# Interface mutations in a minibinder designed against an adenylyltransferase

The starting design was a 91-residue minibinder directed at an adenylyltransferase.

Target sequence: MRDLPNIYTGGTFDLFHEGHVELLRSCKRLAGDGKVVVSLNTDEFIARFKAGPPVQTFRERKLVLESCRYVDLVVPNIGEEDSKESIVNACKVMNDAGISGLIEVIAIGSDWAGRDYYGQMGFTKEWLDENDLILIYIDRRTGMSTTRIKERLRDE

Starting binder sequence: MKDNIIKVVDENGGILYLIFGNGKKISAERLKRVIEKLLKIAMNYPNEKTKIRILKELKKLIEKYRELDYDLDDFSVEEILEIIDEELKKQ

Predicted structure:
């Protein structure tokens, strides 16, 4: 097969930490020679669902992600809750950047355990079938999160 | 109907759940494309033990659907099975 197994994942990636690294490394291992494309939440979207802005701006979070060896492309999450729109946009940006192949895999992290990942992503099993997509849920245990970093700072 | 789920423990003790939809009976054409994608994932995976685990699960998937009378007898699926068997023999 000539097509590369490109992988899409989405998230906030505020206060970039080892848990983010573990997710992205798993994505890169699954992609092999394919590309890992991150759909990065905008400041405005984060403010709505987290009751406040992120610690780092979109520009700052994008720069950090682009420096990660496991990330090949960062695109803004223009679809917000609608992952279908964001995946279509990611494909367009990939094509404009000369990245060959299709997004074939959607990866989500362990904080989705026990959740309705179809409802939260805004797509259905039928939509995945129609677009030849595989969903990979990556269940990793790590002691680090953005919330835990913030808690450490308060405990001075 | 339940999702089709392949569960694989990776080389670091993490768990990968490879999910492909099954809200309606999956078509033979969709299943063939899923099989091809999973083979690509496995053959490009850098850790040999995890690659073998994925390949074993892929073989089970193919056998399961052949038992369910899916039309998986075409030439490309047979080539995939040969590739899997060759890799498993390297154990």
């Amino acid at each position: 097969m000539r097509d590369l197994p490109n992988i899409y994942t989405g998230g906030t990636f505020d206060l970039f930490h080892e848990g983010h690294v573990e997710l992205l490394r798993s994505c890169k291992r699954l992609a092999g020679d394919g590309k890992v494309v991150v759909s990065l939440n905008t400041d405005e979207f984060i403010a709505r669902f987290k009751a406040g802005p992120p610690v780092q701006t979109f520009r700052e979070r994008k720069l950090v992600l682009e420096s990660c060896r496991y990330v090949d492309l960062v695109v803004p999450n223009i679809g917000e809750e609608d992952s279908k729109e964001s995946i279509v946009n990611a494909c367009k940006v990939m094509n404009d950047a000369g990245i060959s192949g299709l997004i074939e895999v959607i990866a989500i992290g362990s904080d989705w355990a026990g959740r309705d990942y179809y409802g939260q992503m805004g797509f259905t099993k039928e939509w995945l079938d129609e677009n030849d997509l595989i969903l990979i849920y990556i269940d990793r245990r790590t002691g680090m999160s953005t919330t835990r970093i913030k808690e450490r700072l308060r405990d001075e | 109907m339940k999702d089709n789920i392949i569960k694989v423990v990776d080389e670091n003790g993490g768990i990968l759940y490879l999910i492909f939809g099954n809200g309606k009976k999956i078509s033979a054409e969709r299943l063939k494309r899923v099989i091809e994608k999973l083979l690509k994932i496995a053959m490009n995976y850098p850790n040999e033990k995890t690659k073998i685990r994925i390949l074993k699960e892929l073989k089970k998937l193919i056998e399961k659907y052949r038992e369910l009378d899916y039309d998986l007898d075409d030439f490309s699926v047979e080539e995939i099975l040969e590739i899997i068997d060759e890799e498993l023999k390297k154990q």

The binder's second strand paired with a target strand, with binder Ile15, Tyr17 and Ile19 making backbone hydrogen bonds to target Asp139, Tyr137 and Leu135. Between them, binder Leu16 and Leu18 rested on a hydrophobic patch formed by target Leu30, Ile136 and Ile138. The binder's first helix presented Arg30 and Arg33 to an acidic region around target Asp129 and Asp132, with binder Lys37 nearby.

All structures were predicted, and every reported effect was computed from them rather than measured. Mutations are in the binder, and each variant was built on and compared with the reference, the best design up to that point.

## The acidic region and its neighbours

Arg33Met was predicted to be binding-neutral. Methionine, in the first helix, still lay against target Asp132 but could not form arginine's salt bridge, suggesting that this ion pair was dispensable on its own. The starting design remained the reference.

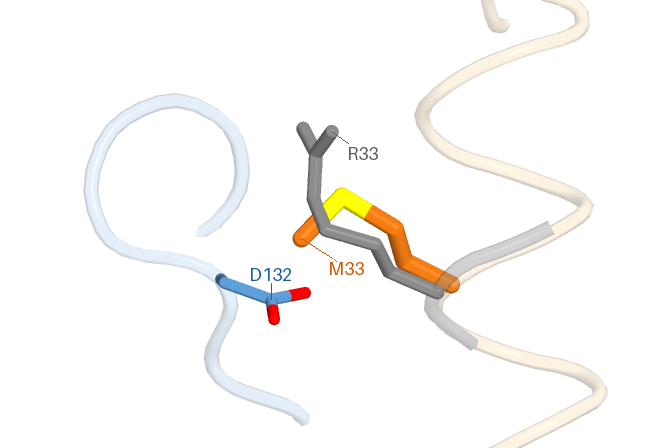
Arg33Met beside target Asp132, with the old side chain in gray, the new one in orange and target residues in blue. These views use one predicted model apiece and draw its polar contacts as dashes; a bond that most other predictions lack is treated as absent in the text.

In the computational screen, Ile19Arg/Arg30Lys was predicted to leave binding about unchanged, and it was not retained. Arg19 kept the strand pairing but lost target Tyr117 and approached the like charge of target Lys125. Lys30 preserved the salt bridge to target Asp129 while losing Asp132 and the Leu133 backbone. New contacts, including those from binder Asn22 to target Asp129, may have compensated.

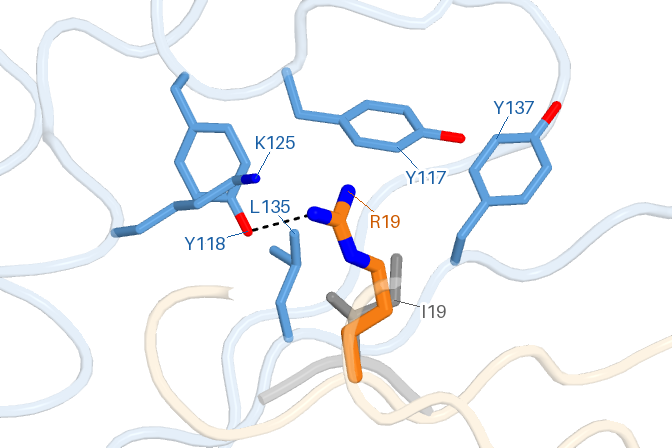
Ile19Arg with target Tyr117, Tyr118, Lys125, Leu135 and Tyr137.

## The paired strand and its flanks

In the Asp10His variant, the binder's modelled hold on the target was essentially unchanged. This first-strand position gave up a salt bridge to target Arg140 and only grazed target Ser26, so the bridge appeared to contribute little. Asp10 was kept.

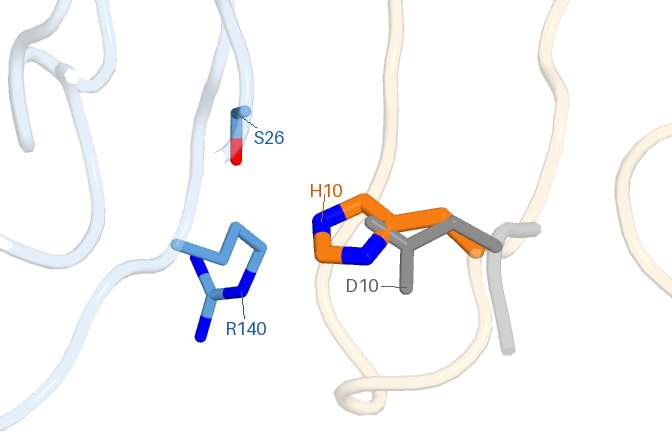
Asp10His with target Ser26 and Arg140.

The Tyr17His variant seemed, by prediction, to bind more strongly than the reference. Histidine made the same backbone pairing and side-chain contact with target Tyr137 as tyrosine had. The smaller ring may have fitted better, but the contacts did not explain the gain. This variant became the reference.

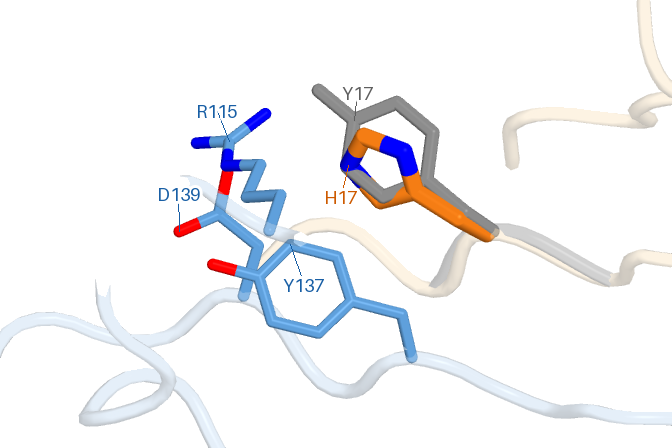
Tyr17His with target Arg115, Tyr137 and Asp139.

Weaker binding was computed for Ile19Gln. Glutamine maintained the backbone pairing and contact with target Leu135 but no longer reached target Tyr117. A polar amide probably suited that aromatic neighbour less well than isoleucine did, although the earlier double mutant had tolerated losing the same contact. Ile19 was kept.

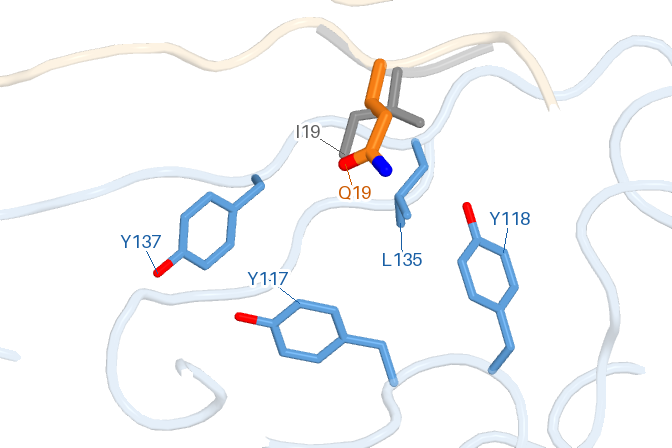
Ile19Gln with target Tyr117, Tyr118, Leu135 and Tyr137.

Leu16Tyr was a predicted gain for binding. Leucine had touched target Leu30 and Ile138, and tyrosine extended this to Ser26 and Ile136. The larger ring presumably covered more of the hydrophobic patch beside the paired strands. It joined His17 in the new reference.

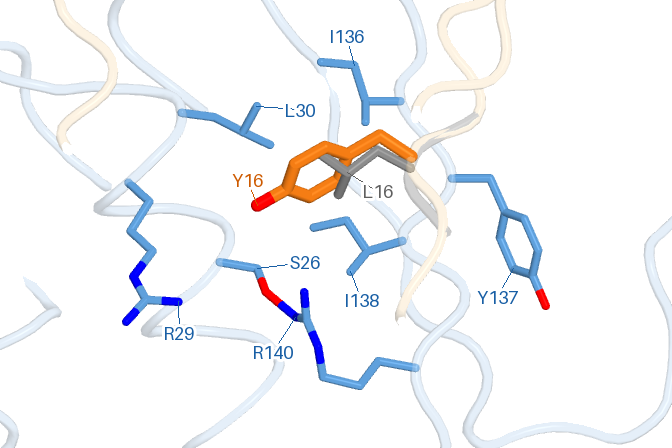
Leu16Tyr with target Ser26, Arg29, Leu30, Ile136, Tyr137, Ile138 and Arg140.

The screen predicted little change in binding for Glu11Asp. The shorter acid in this loop preserved the salt bridge to target Arg29, so either length appeared adequate. Binder Asn12 also gained a hydrogen bond to target Glu22, without evident benefit. The reference stood.

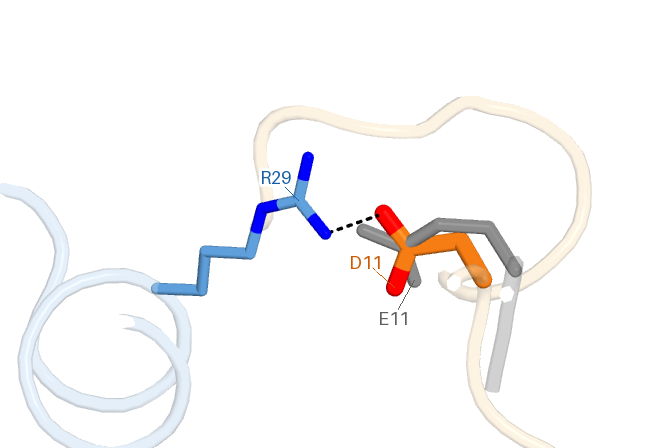
Glu11Asp beside target Arg29.

With Ile19Arg/Asn44Ser, the predicted hold on the target was weaker. Arg19 kept its backbone pairing but traded packing on target Tyr117 and Leu135 for Tyr137. Ser44, like the asparagine before it, made only glancing contacts. Other losses included the packing of binder Tyr16 on target Ile136. Neither mutation could be singled out, and both were dropped.

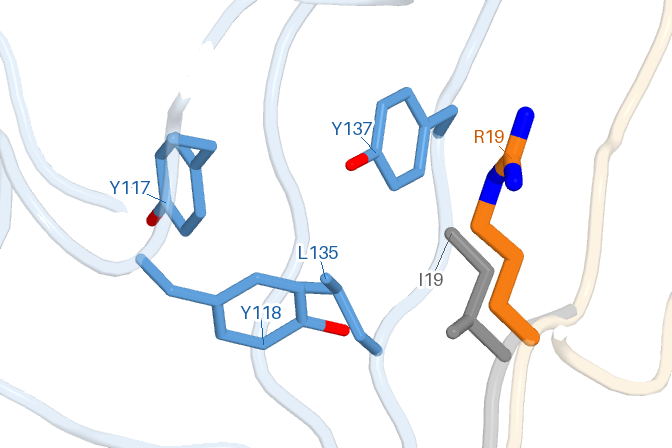
Ile19Arg, from the variant also carrying Asn44Ser, with target Tyr117, Tyr118, Leu135 and Tyr137.

The Asp10Asn variant appeared in the model to bind about as strongly as the reference. The neutral amide lost the salt bridge to target Arg140 and found no stable partner, while a few contacts shifted elsewhere. As with histidine, the charge seemed expendable. The mutation was not adopted.

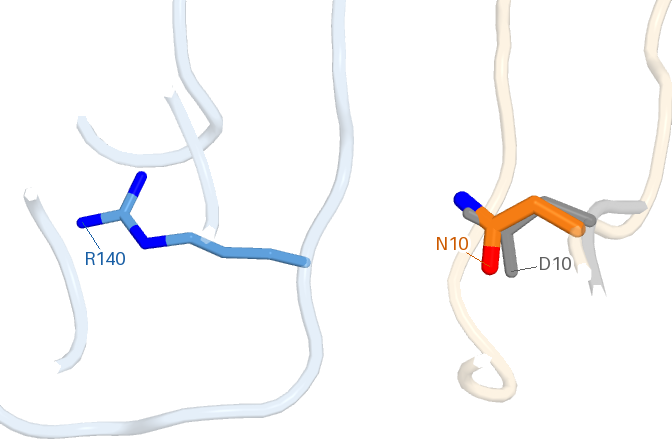
Asp10Asn near target Arg140.

## The first helix and the end of the paired strand

For Lys37His, the calculation gave weaker binding. In the reference, this helical lysine formed salt bridges to target Glu104 and Asp132 and a hydrogen bond to the Asp132 backbone. Histidine still touched target Ile134 and hydrogen-bonded to Glu104, but lost both bridges and all contact with Asp132. It probably lacked the reach and charge to span the two acids, and Lys37 was kept.

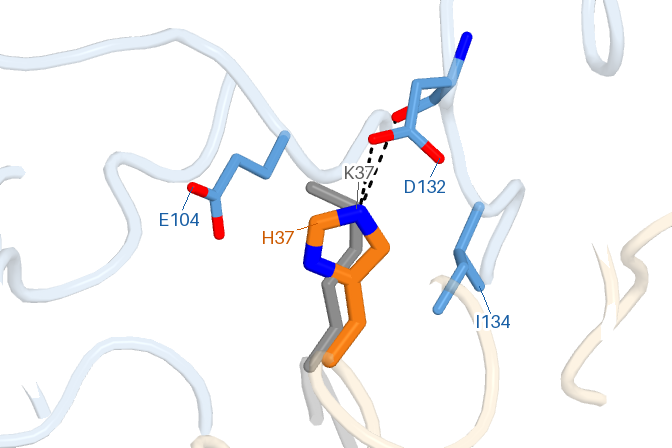
Lys37His with target Glu104, Asp132 and Ile134.

Ile15Ala was computed to be binding-neutral. Both residues met target Asp139 through backbone hydrogen bonding, which needs no large side chain. The reference was unchanged.

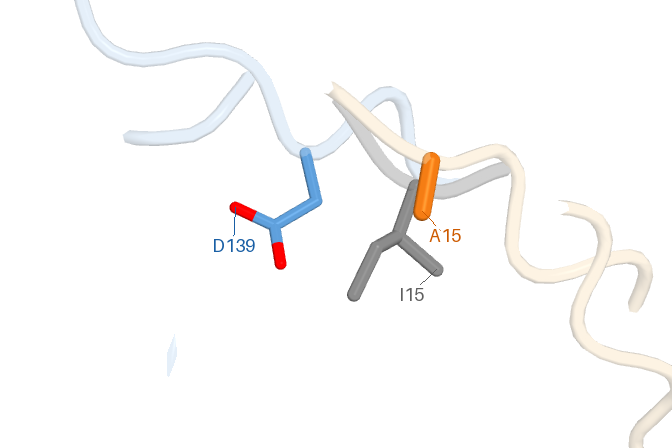
Ile15Ala beside target Asp139.

In the screen, Arg33Tyr/Asn44Asp was predicted to weaken binding greatly. Tyr33 replaced the salt bridge to target Asp132 with hydrogen bonds to its backbone and to target Glu104, while Asp44 made almost no contact. Binder Lys37 lost its own bond to that backbone, and more distant contacts also lapsed. Since Arg33Met had been tolerated, the missing bridge alone was an unlikely cause. Ring bulk or the added negative charge may have mattered, and the pair was discarded.

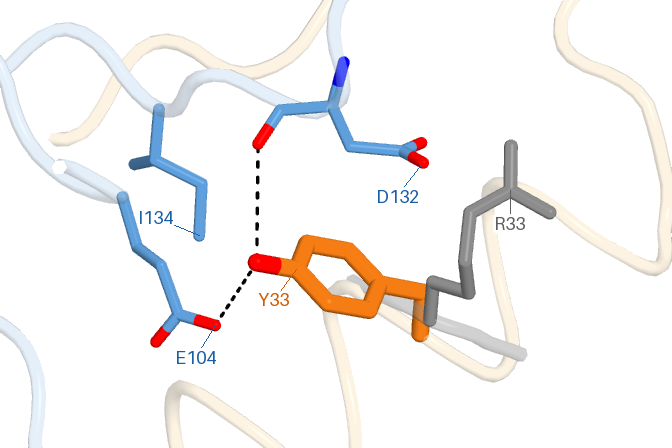
Arg33Tyr with target Glu104, Asp132 and Ile134.

In the Ile15Pro variant, the modelled hold on the target was far weaker. Proline touched target Asp139, but the backbone pairing disappeared, as did the salt bridges from binder Asp10 to target Arg140 and binder Lys37 to target Asp132. Proline lacks an amide hydrogen and restricts the backbone, so it probably disrupted the strand pairing that alanine had preserved. It was not retained.

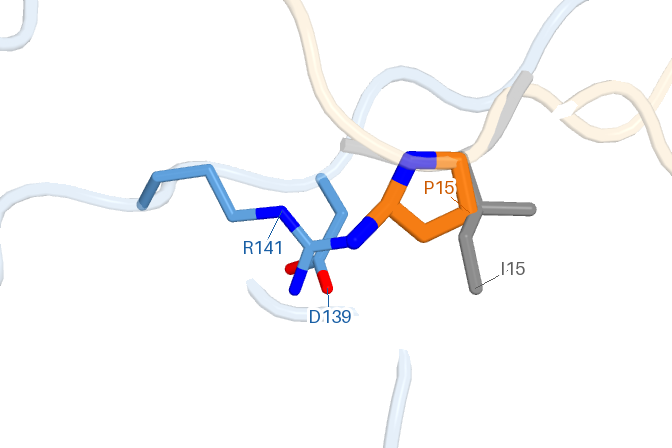
Ile15Pro with target Asp139 and Arg141.

The Lys40Glu variant seemed, by prediction, to bind less strongly than the reference. This helical lysine had lain along target Asp3, Leu4 and Pro5 and formed a salt bridge to target Glu104. Glutamate only brushed target Asp3, and binder Lys37 also lost some contact with target Asp132. The nearby acids plausibly repelled the reversed charge, and Lys40 was kept.

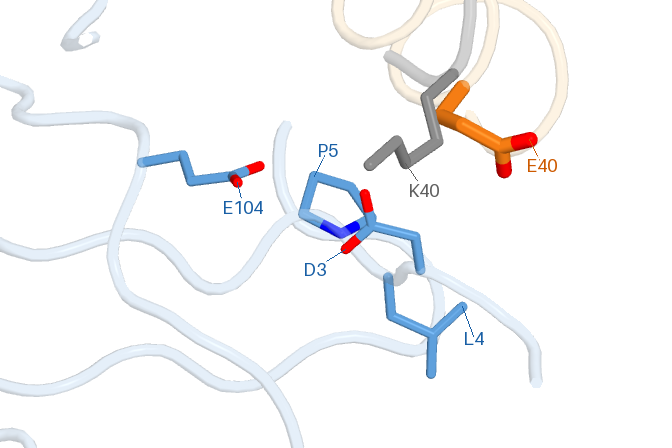
Lys40Glu with target Asp3, Leu4, Pro5 and Glu104.

Essentially unaltered binding was computed for Ile15Val. Backbone pairing with target Asp139 persisted, again suggesting that the main chain mattered more here than side-chain size. The reference stood.

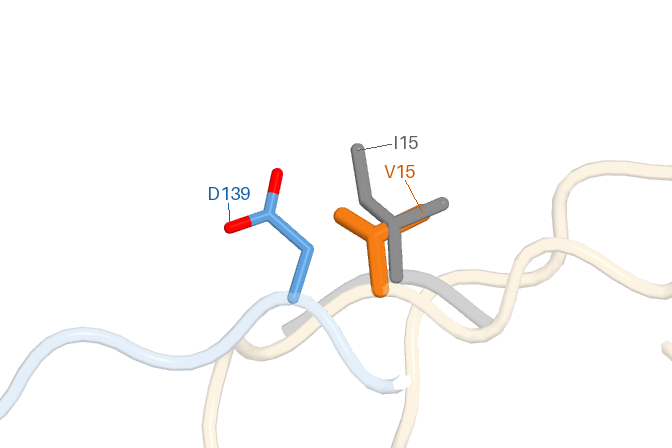
Ile15Val beside target Asp139.

Arg30Val/Asn44Gln was a large predicted loss for binding. Valine still touched target Asp129, but the salt bridges to Asp129 and Asp132 and the hydrogen bond to the Leu133 backbone were gone. Gln44 gained contact with target Pro5. Removing the charge at position 30, which lysine had conserved, was the likelier cause, though it was not tested alone. Neither mutation was kept.

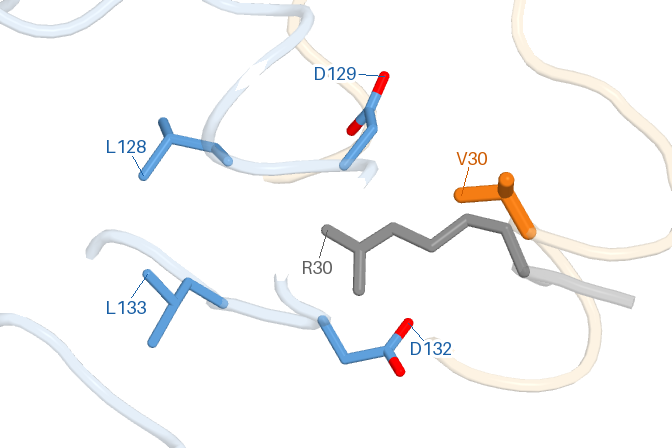
Arg30Val with target Leu128, Asp129, Asp132 and Leu133.

## The paired strand and the following loop

In the screen, Leu18Phe/Asn22Asp was predicted to strengthen binding. Phenylalanine kept leucine's contact with target Ile136 and added Leu30. Asp22 stayed against target Lys125, where a negative charge might be favourable, and exchanged a hydrogen bond to target Glu126 for a backbone-mediated one to Asp129. Elsewhere, binder Asn4 replaced binder Asp3 in bonding to target Tyr118, and binder Arg30 reached the target Leu128 backbone as binder Lys37 released that of Asp132. The gain could not be assigned to either mutation, and both entered the reference.

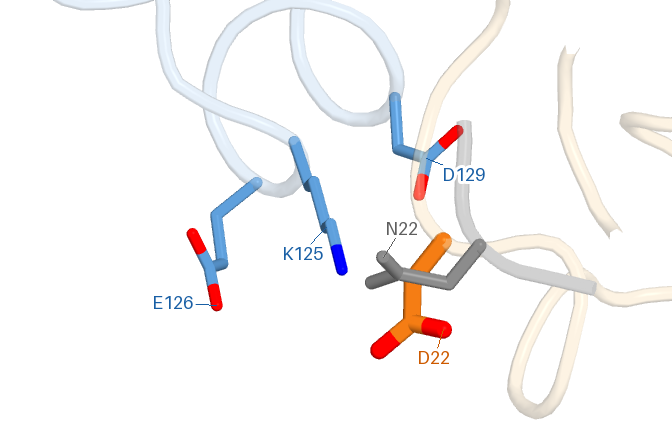
Asn22Asp with target Lys125, Glu126 and Asp129.

## The resulting interface

The best design overall carried Leu16Tyr/Tyr17His/Leu18Phe/Asn22Asp. It was predicted to bind far better than the starting design, and its interface was modelled with confidence.

Final binder sequence: MKDNIIKVVDENGGIYHFIFGDGKKISAERLKRVIEKLLKIAMNYPNEKTKIRILKELKKLIEKYRELDYDLDDFSVEEILEIIDEELKKQ

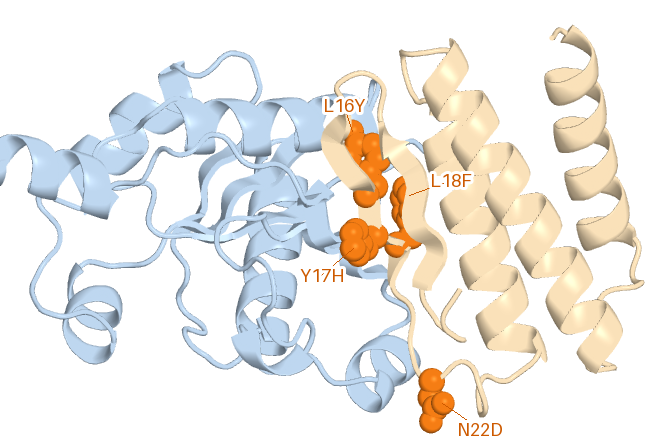
The final complex, with the target in pale blue, the binder in pale orange and side chains that differ from the start as orange spheres.

The predictions favoured an unbroken binder strand paired with target Leu135, Tyr137 and Asp139. Aromatic side chains suited the patch of target Leu30, Ile136 and Ile138, with tyrosine at binder position 16 supported on its own and phenylalanine at 18 only alongside Asp22. Histidine was preferred to tyrosine at 17, and isoleucine was the best-supported choice at 19, against target Tyr117 and Leu135.

Along the binder's helix, the predictions favoured long, positively charged side chains at 30, 37 and 40, facing target Asp129, Asp132 and Glu104. There was more latitude at binder positions 10, 11 and 15, and methionine was accepted at 33. On this computed evidence, the changes to avoid were proline in the paired strand, glutamine at 19, and loss or reversal of the positive charges at 37, 40 and probably 30.